Fitting a helical minibinder to an Immunity protein 30 domain

A binder at this site must cover oily leucine, methionine and phenylalanine side chains while accommodating the acidic and polar groups around them. Burying oily surface is favorable, but taking a charged group out of water is costly unless it finds a partner. The target is an Immunity protein 30 domain-containing protein from Eubacteriales, and the binder has 93 residues. Every structure and binding outcome here is computed, not measured.

Target sequence: MIWKDAVFQALDAQKLFEDDAHRSRFKELTDCYAGASFFTKGLCKCMYLSCWDDEHFLIMLDMLNQLSLKANMNLDDMHENGELMAEEKTDYENHVMRLSCAFLMNQPFEKESLPEDLEPEGRYIIDRALEAAAVIDHVNGVENTPS

Starting binder: SKERIKELKEEIAETEAKIAVVAAEIDVVNAIYEDLQEALEEAGDDKKKRKEVIAALNKVIPVAAKLILYFYYLYRKKKAKKEELRELEEALS

Folding the sequences together gives this model.
């Protein structure tokens, strides 16, 4: 069993997928990485969150787009699609971007940095993502386990 | 209609062409990532060299991630168009 499949089984066994659609999107997205050596634990954590729904997918793409522009890498015209750009960010979207950056760079995220008045649904999503991240961190000792 | 079916077939072909381009870009970025991981291993305990390689990895990882998410976006777009095409062809049969 390879690492990505072990992660999927662990997340599914712990009932961390919100619904069948979240589970399906995560499986499909992680299958797109099949054979890629850059499939890190951090990226896998980002994939869980990005697959939550279309809102979180677009937040993730916007974060990655901003980081890519700073990296000065030549990428295609995702900006021109319009669907992939956030014009204005709410406080929640900024928290999700901070979380996603911490995931991507394999850095800890301080849950206590979230405001006390954060909407319950948003707090639930972040809590589930942090729980999924912990599961991903503990899937080790299988073929293609990332560093 | 038959006109919409023709449009969908063309749109699917265009999306498949974009997917092929993005897949090639992913292969290039994957090779760069592998080279940087090797460089990180070669740096050992050299703090200056490790810092330089980690900085380069931090630039490559977001690009790789963006390409994969964009690939999946195109995959979903193609899947949706293929489903619409199936429904239209079924309605005409």
């Amino acid at each position: 069993m390879i690492w990505k499949d072990a992660v999927f089984q662990a997340l599914d066994a712990q009932k961390l997928f919100e619904d069948d659609a979240h589970r399906s999107r995560f499986k499909e997205l992680t299958d797109c990485y099949a054979g890629a050596s850059f499939f890190t634990k951090g990226l896998c954590k980002c994939m869980y969150l990005s697959c939550w729904d279309d809102e979180h997918f677009l937040i993730m793409l916007d974060m990655l787009n901003q980081l890519s522009l700073k990296a000065n890498m030549n990428l295609d015209d995702m900006h021109e699609n319009g669907e992939l750009m956030a014009e204005e960010k709410t406080d929640y979207e900024n928290h999700v971007m901070r979380l996603s950056c911490a995931f991507l760079m394999n850095q800890p995220f301080e849950k206590e940095s979230l405001p006390e008045d954060l909407e319950p649904e948003g707090r639930y999503i972040i809590d589930r993502a942090l729980e999924a991240a912990a599961v991903i961190d503990h899937v080790n000792g299988v073929e293609n386990t990332p560093s | 209609s038959k006109e919409r079916i023709k449009e969908l077939k063309e749109e699917i072909a265009e999306t498949e062409a974009k997917i092929a381009v993005v897949a090639a870009e992913i292969d290039v970025v994957n090779a760069i990532y592998e080279d940087l991981q090797e460089a990180l291993e070669e740096a050992g305990d050299d703090k200056k060299k490790r810092k330089e390689v980690i900085a380069a990895l931090n630039k490559v990882i977001p690009v790789a991630a963006k390409l994969i998410l964009y690939f999946y976006y195109l995959y979903r777009k193609k899947k949706a168009k293929k489903e619409e095409l199936r429904e239209l062809e079924e309605a005409l049969s």

Each variant carries one or more swaps in the binder and is compared with the template, the best design so far.

1. What does I26L do in binder helix 1? Predicted affinity stays about the same. The isoleucine only grazes target F38, while leucine rests against both F38 and target Y33. The extra contact from this similarly sized, oily side chain brings no clear benefit, and the starting design remains the template.

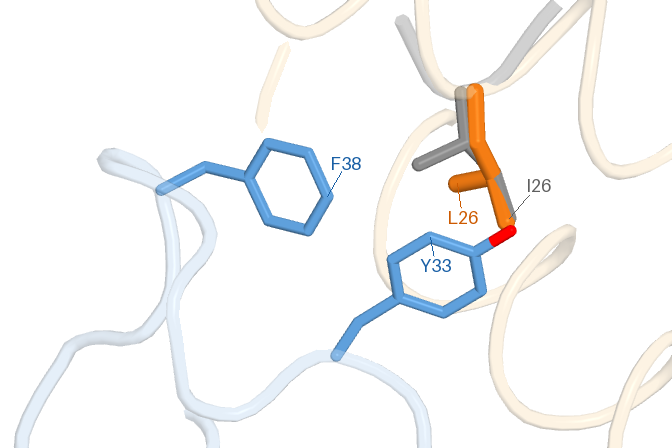
Close-up of I26L beside target Y33 and F38, with the old side chain gray, the new one orange and target residues blue. The close-ups each come from a single predicted structure, whose polar contacts are dashed; the description keeps to bonds found in a majority of the models.

2. How does E34T/Y72R fare, with a swap in each of helices 1 and 2? It is a large predicted loss, and the model cannot place the variant reliably. In the template, binder E34 hydrogen-bonds to target S37, and binder Y72 hydrogen-bonds to target E28 while lying against L29, C32 and F57. Arginine could pair with the acid but may suit those oily neighbors poorly. Neither swap is tested alone.

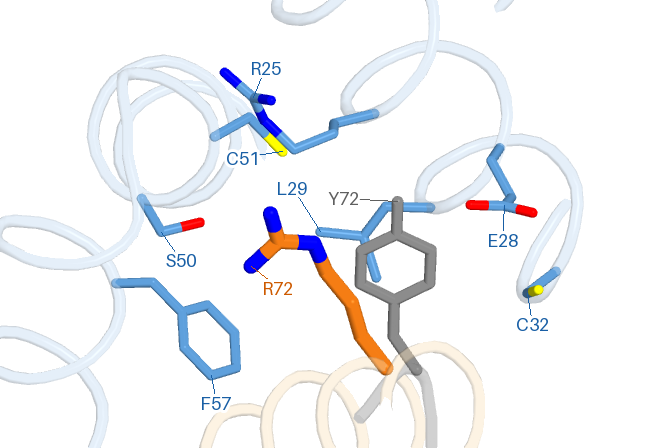
Y72R with nearby target residues, including E28, L29, C32 and F57.

3. What follows from V60I/R76Y, both in helix 2? The variant is far less likely to bind, by the model, and has no dependable pose. Binder V60 has only a glancing contact with target M73, whereas binder R76 forms a salt bridge with target D54. Tyrosine cannot supply that charge, a plausible cause, though the bulkier isoleucine may contribute.

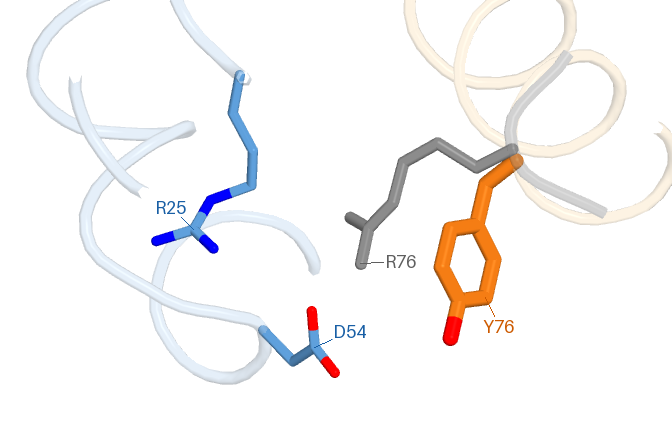
R76Y near target R25 and D54, with the variant overlaid on the template's pose.

4. What happens with K66F in helix 2? Predicted affinity rises. The lysine lies along target L64, N65 and M78 and hydrogen-bonds to N65. Phenylalanine gives up that bond and the M78 contact, keeps L64 and N65, and adds target L61. An uncharged ring probably suits this leucine-rich surface better. The variant becomes the template.

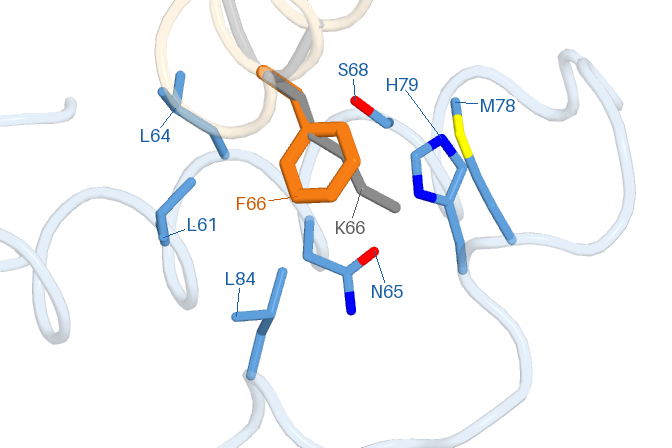
K66F among target residues including L61, L64, N65 and M78.

5. How does I26G/F66K compare? It is predicted to weaken binding. The restored lysine regains its hydrogen bond to target N65 but loses target L61, undoing the previous swap. Glycine gives up the packing that binder I26 has against target Y33 and F38 in this template, and may also loosen helix 1.

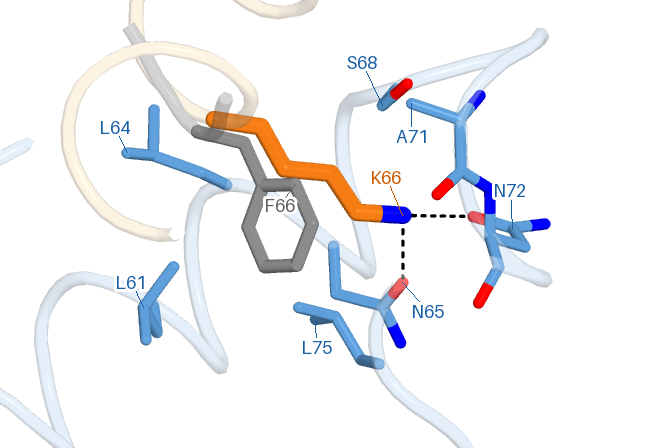
F66K with target L61, L64, N65 and their neighbors.

6. What is the effect of Y33I/Y70R, in helices 1 and 2? The pair is a predicted loss. Binder Y33 covers target S37 and F38, while isoleucine reaches only F38. Binder Y70 rests on target L84, while arginine merely brushes target L61. Each swap removes an aromatic face, so either could be responsible.

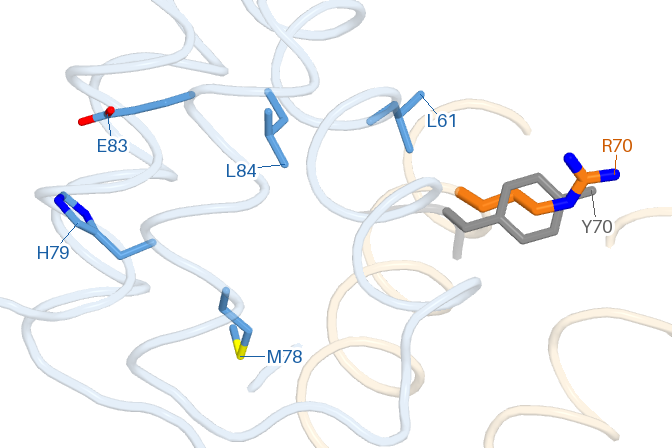
Y70R near target L61, M78, H79, E83 and L84.

7. Where does Y72W/Y73V, at adjacent helix 2 positions, leave the design? Predicted affinity falls sharply. Tryptophan keeps the tyrosine's contacts, including the hydrogen bond to target E28, and adds target R25. Valine keeps target F57 but loses L61 and L84. The salt bridge from binder R76 to target D54 also disappears. The larger ring may disturb this end of the interface, but its effect is not separated from the valine's.

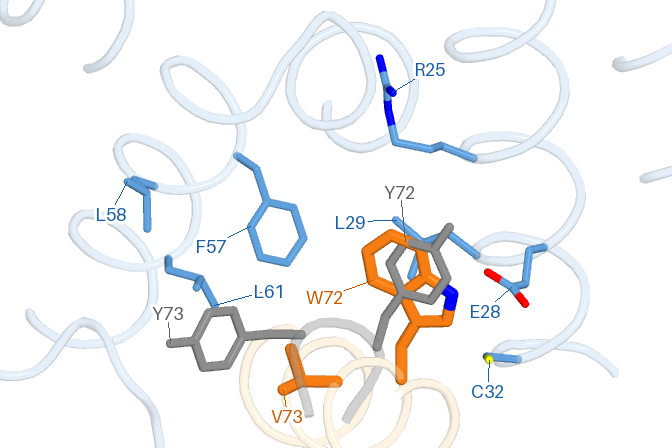
Y72W/Y73V with target residues including R25, E28, L29, C32, F57 and L61.

8. What comes of E25N/F71M, in helices 1 and 2? The variant is about as likely to bind, by the model. Binder E25 touches target L75 and hydrogen-bonds to the backbone of target D76, but sits near that residue's negative charge. Asparagine drops both the bond and the repulsion, which may cancel. Methionine keeps the phenylalanine's contact with target Y33 but loses C32. The template stays.

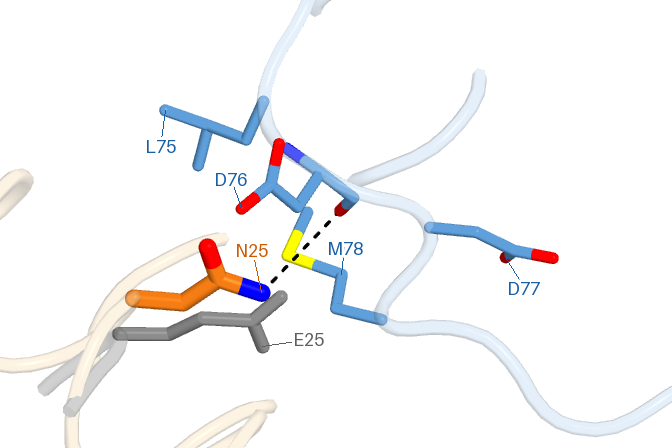
E25N beside target L75, D76, D77 and M78.

9. What does A64D do in helix 2? It is predicted to weaken binding greatly. Aspartate, like alanine, sits against target F38, so a negative charge now meets an oily ring, probably at the cost of shedding water. Helix 1 also loses contacts with target S37 and F38, including a hydrogen bond from binder N30.

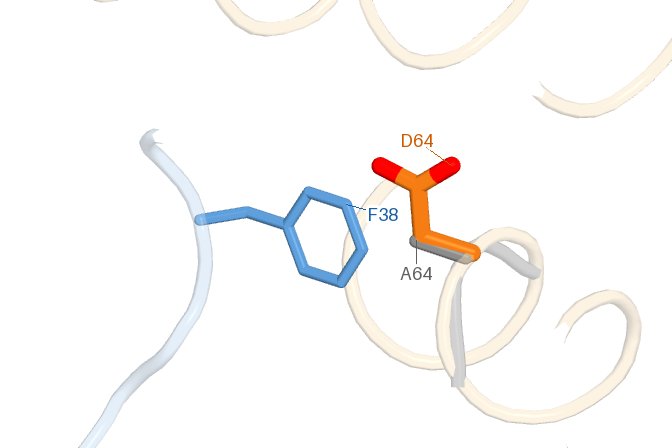
A64D beside target F38.

10. How does V63I/Y73G perform in helix 2? There is no clear predicted gain or loss. Isoleucine keeps the valine's contacts with target S68 and M73 and trades L75 for A71. Glycine abandons nearly all the tyrosine's packing on target F57, L61 and L84. That ring seems dispensable here, unless the isoleucine compensates. The template is unchanged.

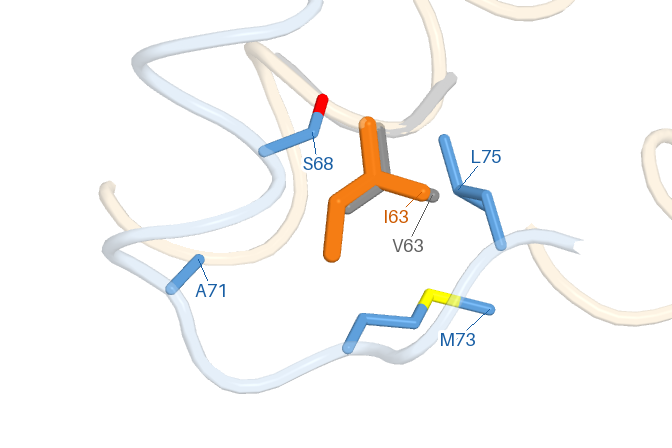
V63I with target S68, A71, M73 and L75.

11. What about I26L/P62E, in helices 1 and 2? This is a predicted gain, and the variant becomes the template. Leucine covers target Y33 and F38, as isoleucine does. Glutamate keeps the proline's contact with target L67, loses a backbone hydrogen bond to target S68 and reaches target M105. Binder K18 gains a salt bridge with target D77. Replacing proline may regularize the helix, and I26L alone makes little difference in variant 1, but P62E is never tested by itself.

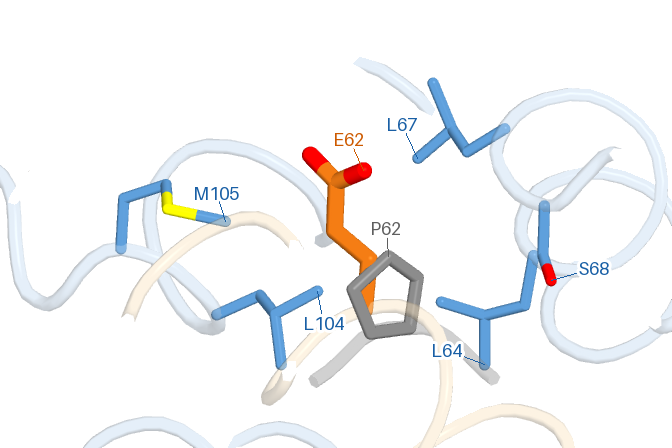
P62E with target L64, L67, S68, L104 and M105.

12. What results from N30S/Y72D, in helices 1 and 2? Predicted affinity falls steeply. The binder adopts a different pose, in which neither new residue holds a stable contact. Binder N30 loses its packing on target A36 and F38 and its hydrogen bond to the S37 backbone. In the original pose, aspartate 72 would lack the ring that covers target L29 and F57 and could repel target E28. Both swaps may contribute.

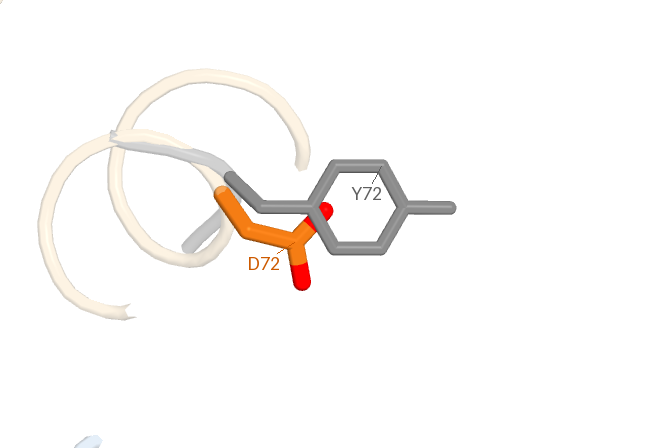
Y72D, with the template overlaid on the variant's pose and no target residue near enough to draw.

13. How does A64K/Y73F in helix 2 turn out? The variant is much less likely to bind, by the model, which finds no convincing placement. In the template, binder A64 sits against target F38, where a long, charged lysine would probably fit badly. Phenylalanine 73 cannot make the tyrosine's hydrogen bond to target E83. Variants 9 and 10 make the lysine the likelier cause, without proving it.

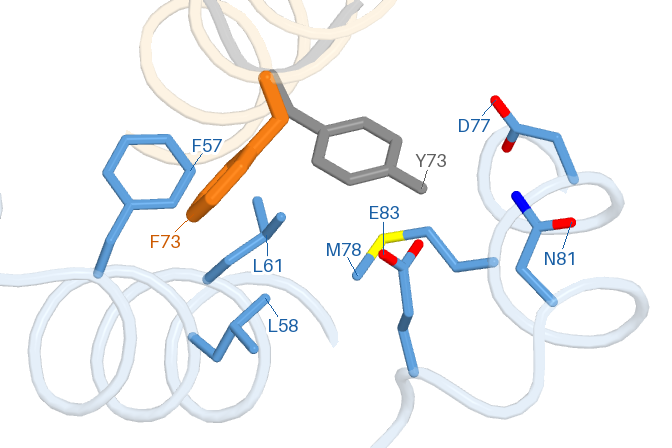
Y73F near target F57, M78, E83 and their neighbors, with the variant overlaid on the template's pose.

14. What does Y33L do in helix 1? It brings a large predicted loss. Leucine keeps the tyrosine's contact with target F38 but not with S37, and binder L26 and V29 lose their packing on target Y33 and F38, respectively. Isoleucine also misses S37 in variant 6, suggesting that the broad tyrosine helps seat helix 1 on this target loop.

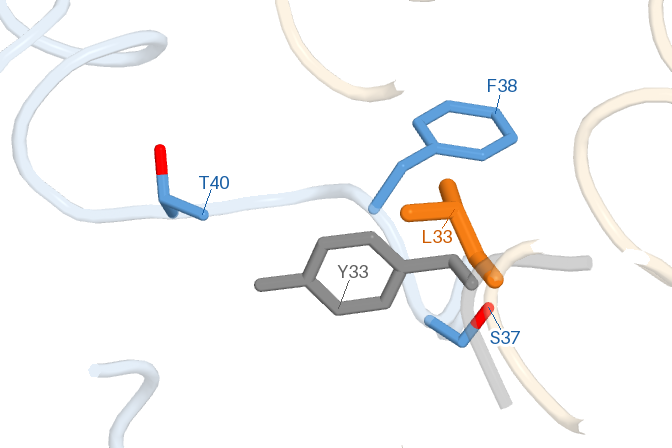
Y33L beside target S37, F38 and T40.

15. What does L26F change in helix 1? Predicted affinity falls. Phenylalanine keeps the leucine's contacts with target Y33 and F38 and adds A36, but binder V29 and I61 both lose F38. The larger ring may gain its contact by displacing its neighbors.

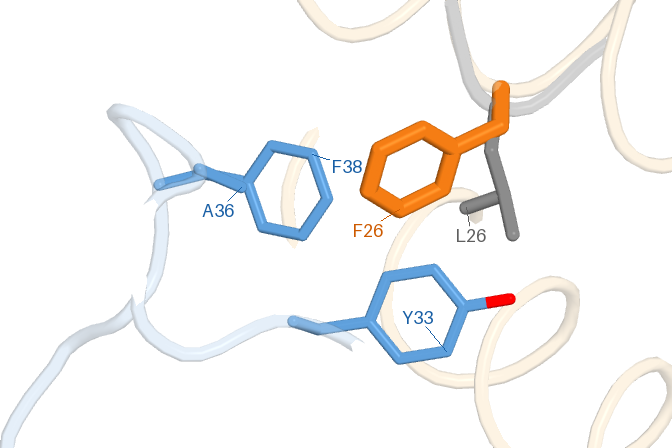
L26F with target Y33, A36 and F38.

16. How does A65E/L67Y fare in helix 2? The pair is predicted to weaken binding. Binder A65 nestles against target L64 and L104, while glutamate lies among target L43, C46 and L64, none of which can balance its charge. Binder L67 has no lasting contact, whereas tyrosine touches target M73 and hydrogen-bonds to the A71 backbone. The cost of burying the acid may outweigh those additions.

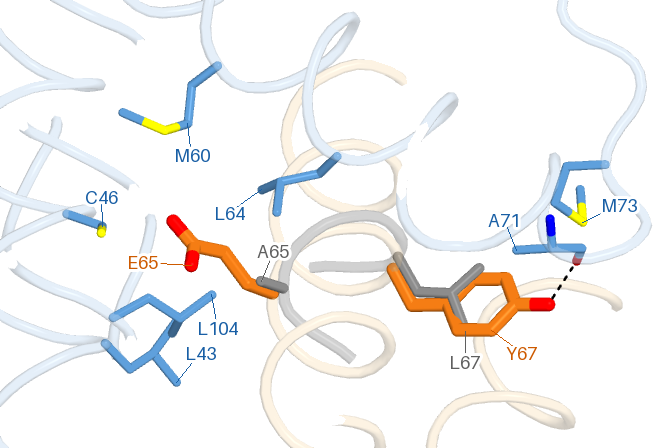
A65E/L67Y with target residues including L43, C46, L64, A71, M73 and L104.

17. What is the effect of I61Y/A64G in helix 2? The variant is more likely to bind, by the model, and becomes the template. Tyrosine keeps the isoleucine's contacts with target F38 and L104 and adds T40, L43 and M105. It also hydrogen-bonds to target T40 and the backbones of L43 and L104, using both its oily and polar character. Glycine mostly withdraws from target F38 and may make room, so the credit belongs to the pair.

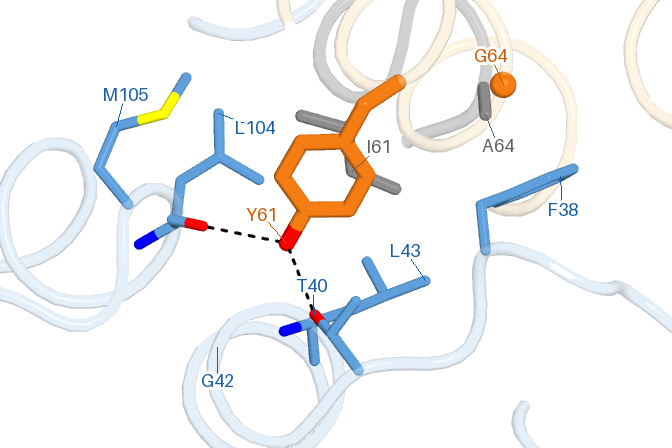
I61Y/A64G with target F38, T40, G42, L43, L104 and M105.

18. What follows from R76T/K77E in helix 2? Predicted affinity falls a long way, and the pose shifts. Binder R76 and K77 form salt bridges with target D54 and D77, respectively. Threonine touches target F57 instead, glutamate finds no regular partner, and the bridge from binder K18 to target D77 also goes. Losing positive charge opposite these acids is a likely explanation.

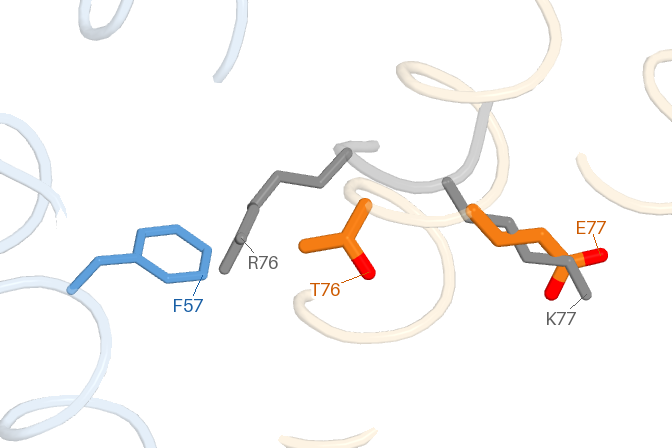
R76T/K77E near target F57, with the template overlaid on the variant's pose.

19. How does E34R/A65E, in helices 1 and 2, compare? It is a large predicted loss. The binder takes another pose, losing the contacts of binder E34 with target S37 and binder A65 with target L64, and neither replacement settles against the target. As in variant 16, an acid at position 65 may be unwelcome, though the charge reversal at 34 could also matter.

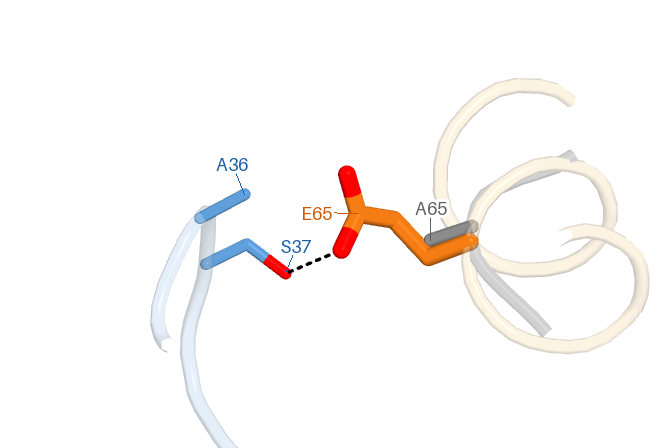
A65E with target A36 and S37, the template overlaid on the variant's pose.

The best design overall is variant 17, which carries I26L/I61Y/P62E/A64G/K66F. It is far more likely to bind than the starting design, by the model, and its interface is predicted with confidence.

Final binder: SKERIKELKEEIAETEAKIAVVAAELDVVNAIYEDLQEALEEAGDDKKKRKEVIAALNKVYEVGAFLILYFYYLYRKKKAKKEELRELEEALS

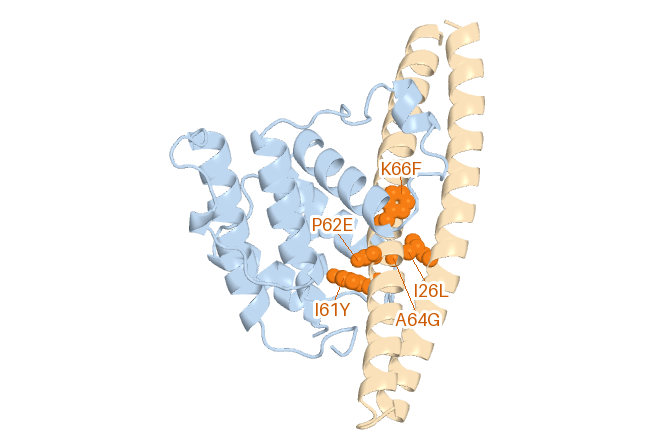
The final complex, with the target pale blue, the binder pale orange and side chains that differ from the start as orange spheres.

The predictions favor an oily, aromatic face on binder helix 2. Binder F66 covers target L61 and L64, and binder I68 and L69, never swapped, meet target M47 and its oily neighbors. Tyrosines suit places where oily surface adjoins polar partners: binder Y61 near target T40, L43 and L104, and binder Y72 near target E28 and F57. Binder 64 and 65 appear to need small, uncharged residues, and glutamate is favored over proline at 62, at least alongside L26.

On helix 1, the predictions favor binder Y33 and N30 against the target loop holding S37 and F38, with a medium-sized oily residue at binder 26. Around the edge, they favor keeping positive charges at binder K18, R76, K77 and K79, opposite target D77, D54 and E28. They argue against charges at binder 64 and 65, replacing binder Y33 or Y72, removing the edge salt bridges, and adding bulk just to touch more of the target. Only position 33 among those tyrosines, and only 64 among those small residues, is tested by a lone swap, so the advice on their counterparts is less certain.